# Minibinder mutations against an actinomycete TetR regulator

The target was a TetR family transcriptional regulator from Actinomycetes.

Target sequence: MTTNEQPTPTTAADRPRSQGQGQGQGRGQGRGRKRSEDSRLSILAAAFELVAEVGYGSLTIEGIASRAGCGKQTIYRWWPSKAHVLLEALAVKGELYVTTEDRGSYEADLRAFLTDTFALASTPTIANILRVLMAEAQIDEEFGTLFRTEFLPRRRDALTLVLERARARGDLPPNPDPSTALDVVFGVLWYRLLAVRRPFTEELVGELVGMLTKGGE

Starting binder: MDFEEFARKEGYSEEEAERLLEKVRKNRAFRRLYERWAERNGLDPEDEETAKEFLMSEFGRKVLTLATPF

Predicted structure:
Amino acid sequence: MTTNEQPTPTTAADRPRSQGQGQGQGRGQGRGRKRSEDSRLSILAAAFELVAEVGYGSLTIEGIASRAGCGKQTIYRWWPSKAHVLLEALAVKGELYVTTEDRGSYEADLRAFLTDTFALASTPTIANILRVLMAEAQIDEEFGTLFRTEFLPRRRDALTLVLERARARGDLPPNPDPSTALDVVFGVLWYRLLAVRRPFTEELVGELVGMLTKGGE
Amino acid sequence: MDFEEFARKEGYSEEEAERLLEKVRKNRAFRRLYERWAERNGLDPEDEETAKEFLMSEFGRKVLTLATPF
């Protein structure tokens, strides 16, 4: 007896176990090597690889499926469009790339977080996708709701971990308020991505760290 | 092939390869994926060799595609 309500699309695993189990007996399982999470990650990786090669406009669900080694119905089961696939791919990439690790102080933690965040945003493929997805969020009400309620909070939640650790450690300054610190970081990010297209430099990291760790003024 | 050779072939500097191993152990999202993989394969996630096996595995390579800026 198992609770096999087919897990939501967030559970997949791809295992290189075919040889070990293929000794003639494990074949009764039938489903082979793919789990929902492995398929999900394969699709997300394929989408990112393909968009880097052909650009957003030429990206198709059919192309993603071919690259991932699955049928397009597998993709449509979880994501209604290429924009949704890329949104999740970027969310996962942000979680995997951008550090929230404890480095011993608020200043060190914040510097590392900002350095990683801005390095990712400086990558041309990623910057272009972020701009396209923000534009789609303004146009399509349903996608926009998902963008604001599922995507944007994941990066803010990561920085919140840094702030909460600093508070617990006792090195979070009384100003600015944590919600304002979040708005400053992500406000600068989106302003430079969307409006002025200025580079994210090491100097900017240092200025933001100084403002947020030392200088309530 | 050992992990150092793998890392060189993938274009990682020694420093980048060490940072990847640290991410496997410490990054929350990476660790979660790694632990599930290790469990499926009957491996101890606290063993450093397990982390190296993960990064060289087919699943780990998909995770690496998502975990790098490119």

All structures, and all gains or losses in binding, were computed rather than measured.

## 1. K23R + A29R + N41Y + E58W

This mutant was predicted to bind far worse than the starting binder, which remained the parent. K23 in binder helix 2 had hydrogen-bonded to the backbone of target L96, and A29 in helix 3 had rested against target E95. Binder N41 and E58 had made no lasting contacts. The mutant could not be docked reliably, leaving the cause open.

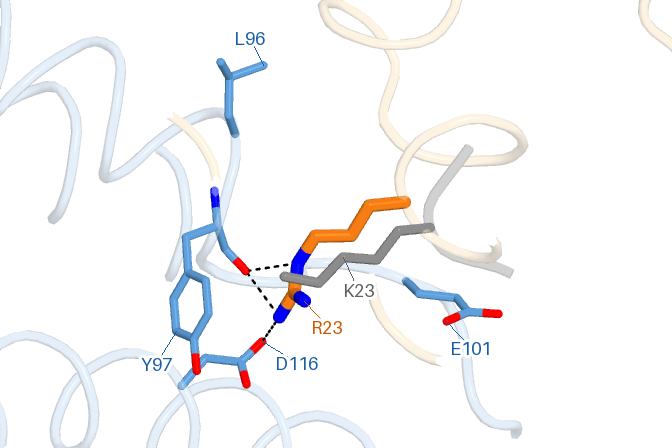
K23R near target L96, Y97, E101 and D116, with the old side chain gray, the new one orange and target residues blue. Only one of the repeated predictions is pictured each time, with dashes for its possible hydrogen bonds; the description keeps to bonds found in a majority of the models.

## 2. R40E + T65I + T68S

Predicted binding was stronger, and this mutant became the parent. In binder helix 5, I65 gave up threonine's hydrogen bond to target E49 but still lay against target A45 and E49, where a nonpolar side chain may suit the alanine. Binder positions 65 and 68 kept their backbone hydrogen bonds to target K93. R40E removed a salt bridge to target D38, but binder K62 formed one instead, and P69 gained a backbone hydrogen bond to target T123.

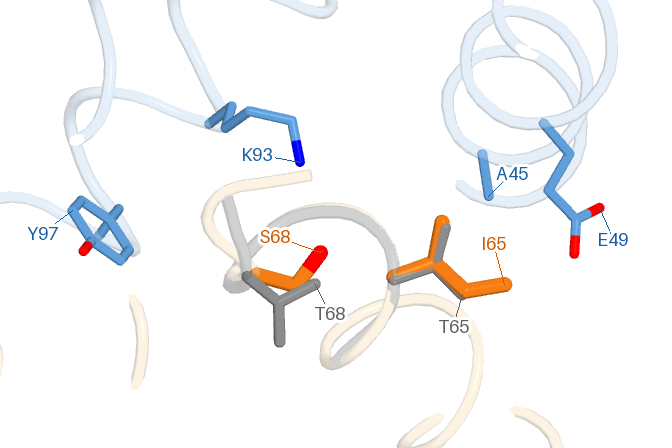
T65I and T68S with target A45, E49, K93 and Y97.

## 3. L33Q + E40A

The pair was predicted to be deleterious and was dropped. L33 in binder helix 3 had packed against target E37 and L41, which glutamine only grazed. That lost hydrophobic packing probably outweighed A40's closer contact with target K34 and a new salt bridge from binder R32 to target E95.

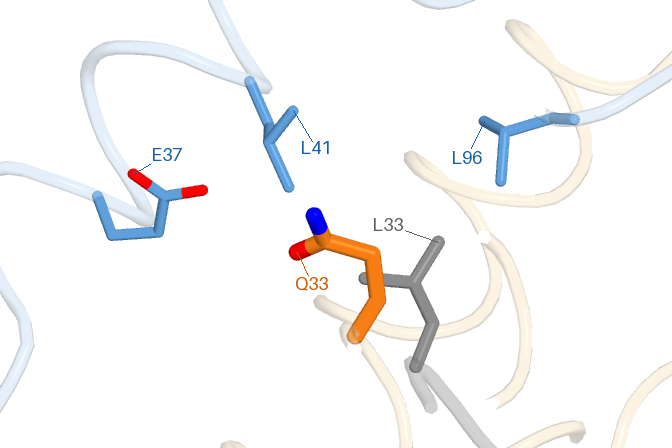
L33Q beside target E37, L41 and L96.

## 4. A29V + L33S + I65V

This mutant underperformed badly in silico and was discarded. No dependable complex emerged. Shortening binder L33 and I65 may have stripped packing from target L41 and A45, though A29V, beside target E95, could also have contributed.

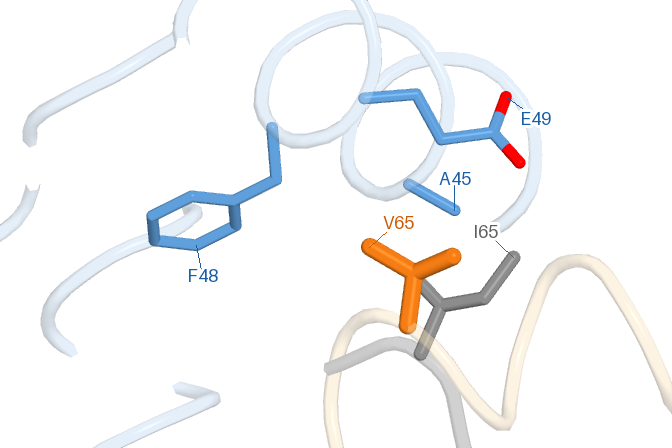
I65V next to target A45, F48 and E49.

## 5. A29L + F70Q

These mutations were predicted to be beneficial and were both kept. Binder A29 had reached only target E95, whereas leucine also met target L96, plausibly extending the hydrophobic contact. At the binder's C terminus, Q70 stayed peripheral like the phenylalanine, brushing target K93, T123 and now I126.

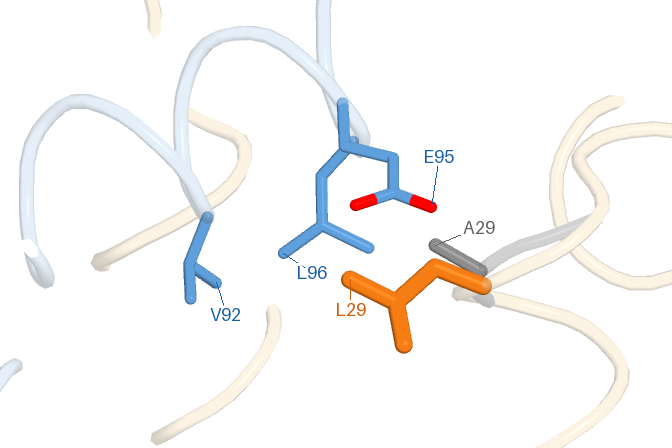
A29L with target V92, E95 and L96.

## 6. K23E + N27D + L29D + F30L

Predicted binding was much weaker, with no credible pose, so the parent stayed. Binder K23 and loop residue N27 had hydrogen-bonded to the target backbone across E95–Y97, while L29 and F30 had packed against target L96. Carboxylates cannot donate such bonds, and may also have been repelled by target E95.

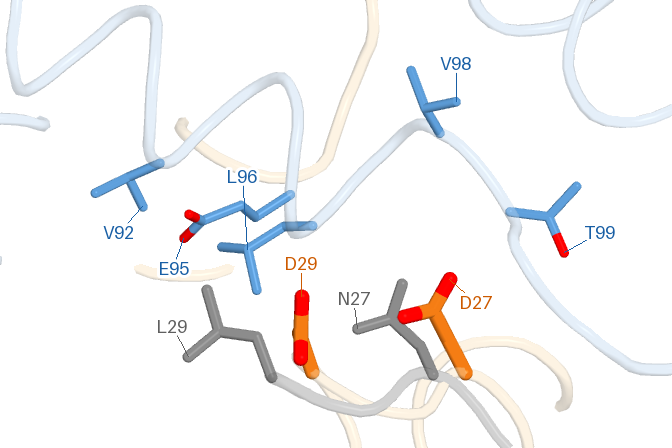
L29D and N27D near target V92, E95, L96, V98 and T99.

## 7. E22R + F59L

The mutant was predicted to bind worse and was set aside. In binder helix 2, R22 turned a like-charge approach to target E101 into a salt bridge. In helix 5, however, L59 scarcely reached target D38 and L41, where phenylalanine had packed. Binder V63 also lost target L96, and L66 lost target L41, suggesting that this helix sat more loosely in this combination.

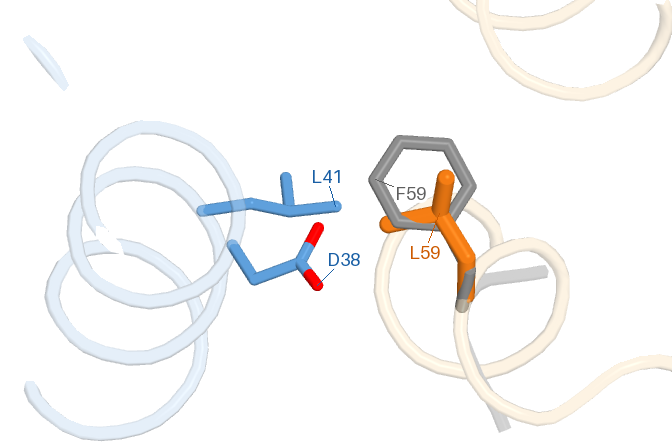
F59L beside target D38 and L41.

## 8. K26H + E35L + F59L + K62A

This combination outperformed the parent in silico and replaced it. Here binder L59 did pack against target D38 and L41, perhaps because K62A made room nearby. Alanine gave up lysine's salt bridge to target D38 and hydrogen bond to target S42, but binder R36 now paired with D38, while also coming close to the like-charged target R35. Binder H26 had less contact with target E101 than lysine had, and position 35 stayed off the interface.

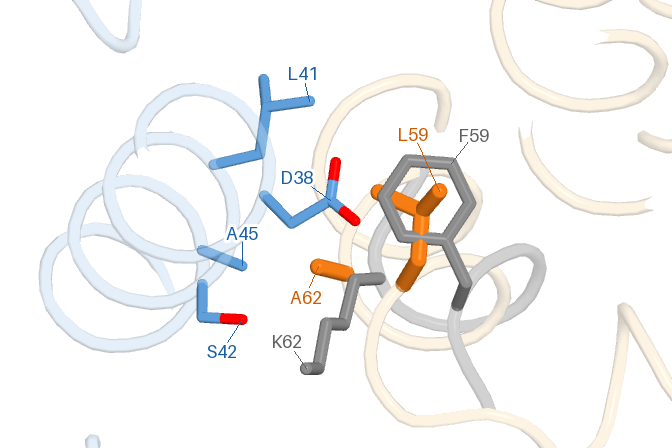
K62A and F59L with target D38, L41, S42 and A45.

## 9. E22R + L64M

Predicted binding was stronger, making this the new parent. Neither binder position, in helices 2 and 5, touched the target consistently before or after. Binder R36 and E40 lost contact with target R35, possibly easing repulsion between the arginines, but the contacts offered no direct explanation.

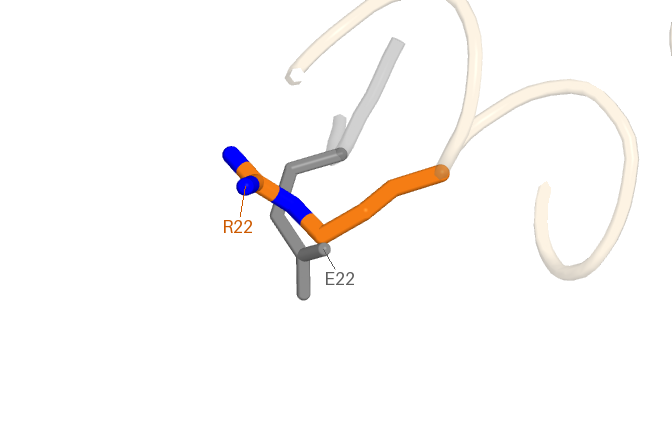
E22R, with the old binder laid onto the new pose and no target residue near enough to draw.

## 10. L29M + L33V + L59D

The set was predicted to be strongly deleterious and was rejected. Binder M29 moved from target E95 and L96 to V92, V33 lost target L41, and N27 lost its hydrogen bonds to the target backbone. Binder D59 formed a salt bridge with target K34 but sat near the like-charged target D38. New charge pairs, including binder R61 with target E49, apparently could not offset these losses.

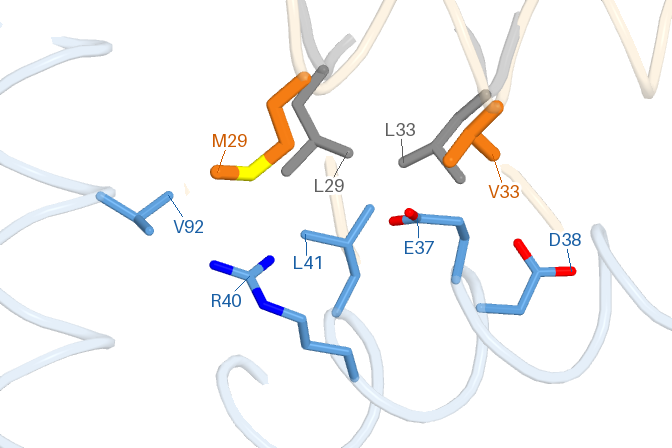
L29M and L33V near target E37, D38, R40, L41 and V92, with the old binder laid onto the new pose.

## 11. N27F + L29H + L59G + I65F

This mutant was predicted to bind much worse, in a shifted pose, and the parent was retained. Binder F27 packed against target V92, E95 and L96 but could not make asparagine's hydrogen bonds. H29 hydrogen-bonded to target E95 but left L96, and G59 lost target D38. Binder F65, perhaps too bulky, lost target A45 and the backbone bond to target K93.

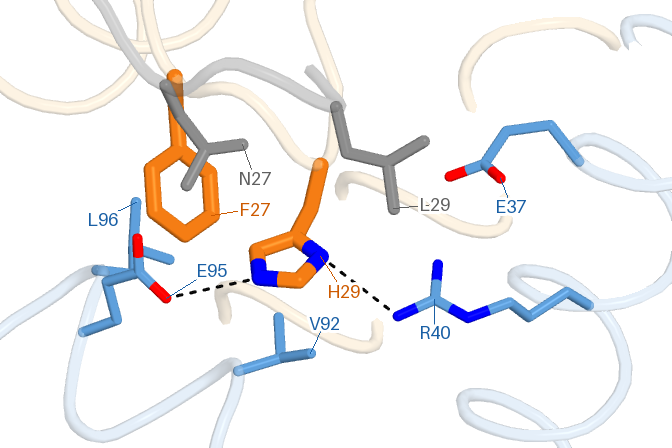
L29H and N27F near target E37, R40, V92, E95 and L96, with the old binder laid onto the new pose.

## 12. L29A + A62K + S68T

Restoring these starting residues made predicted binding far weaker, so the parent stood. Binder A29 only skimmed target L96, and T68 kept the backbone bond to target K93. K62 regained its hydrogen bond to target S42, but binder R36 lost its salt bridges to target E37 and D38. The weakened grip of binder helix 3 was a likely cause.

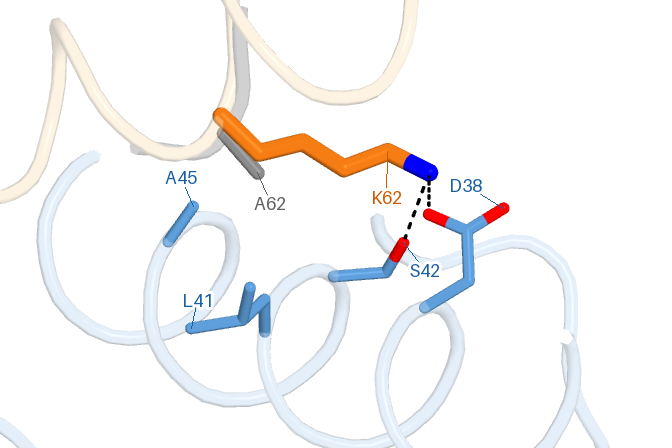
A62K with target D38, L41, S42 and A45.

## 13. K23I + R36K + L59I

The mutant fell far below the parent in silico and was not kept. Binder I23 could not donate lysine's hydrogen bonds to the backbone of target L96 and Y97, and N27 lost its bonds too. Binder K36 still lay against target K34 but lacked arginine's salt bridges. I59 added packing on target L41, seemingly too little to compensate.

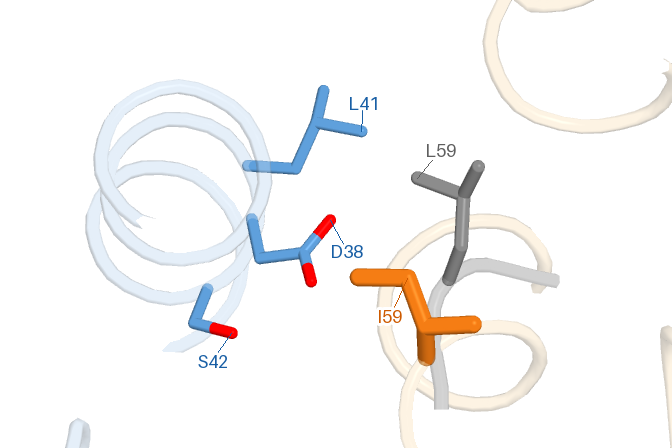
L59I beside target D38, L41 and S42.

## 14. K23Y + H26N + R36W + A67F

These mutations were predicted to be highly deleterious and were dropped. The complex could not be modelled with confidence. Aromatics replaced binder K23 and R36, presumably disrupting their polar contacts, and F67 may have crowded target L96, where alanine had fitted. Binder H26 had made only a marginal contact with target E101.

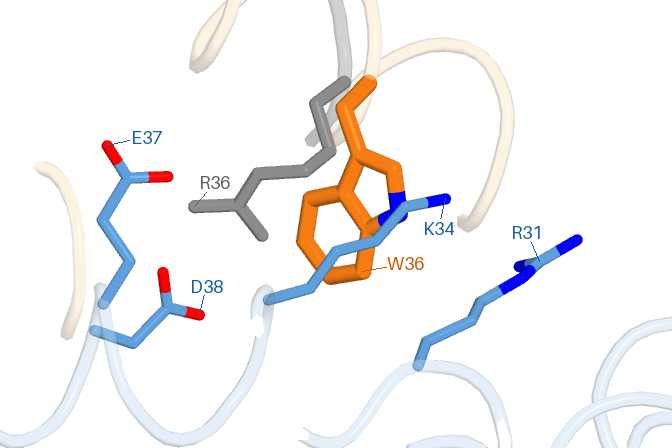
R36W near target R31, K34, E37 and D38, with the mutant laid onto the parent's pose.

## 15. R19K + R28I + L29F + R36Q

Predicted binding was far weaker, leaving the parent in place. Binder positions 19 and 28 lost only faint contacts, and F29 packed against target E95 and L96 as leucine had. The likeliest cause was the loss of salt bridges: neutral Q36 no longer paired with target E37 and D38, and binder R32 also lost E37.

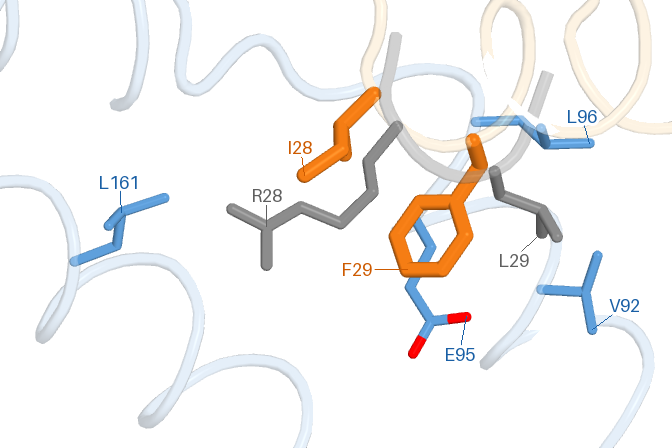
L29F and R28I with target V92, E95, L96 and L161.

## What the predictions favored

Mutant 9 was the best overall, predicted to bind far better than the start. It carried E22R + K26H + A29L + E35L + R40E + F59L + K62A + L64M + T65I + T68S + F70Q.

Final binder: MDFEEFARKEGYSEEEAERLLRKVRHNRLFRRLYLRWAEENGLDPEDEETAKEFLMSELGRAVMILASPQ

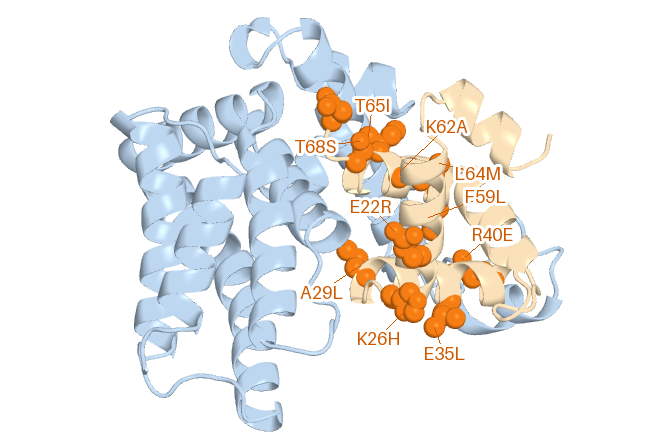
The whole final complex, with the target pale blue, the binder pale orange and side chains differing from the start as orange spheres.

Because mutations always came in groups, individual preferences were inferred. The predictions favored nonpolar side chains around target L96, supplied by binder L29, F30, V63 and A67, with L33 against target L41, and I65 and L66 against target A45. Leucine at binder position 59 did well alongside alanine at 62. The main polar anchors were the hydrogen-bond donors K23 and N27 on the target's E95–Y97 backbone, and R32 and R36 at the acidic target E37/D38 patch. The backbone of binder positions 65, 66, 68 and 69 held target K93 and T123.

Every mutant that replaced binder K23, N27, L33 or R36 was predicted to bind worse, even with similar residues such as arginine at 23 or lysine at 36. The predictions also argued against acidic residues at binder positions 23, 27, 29 and 59, and against aromatics at 65 and 67.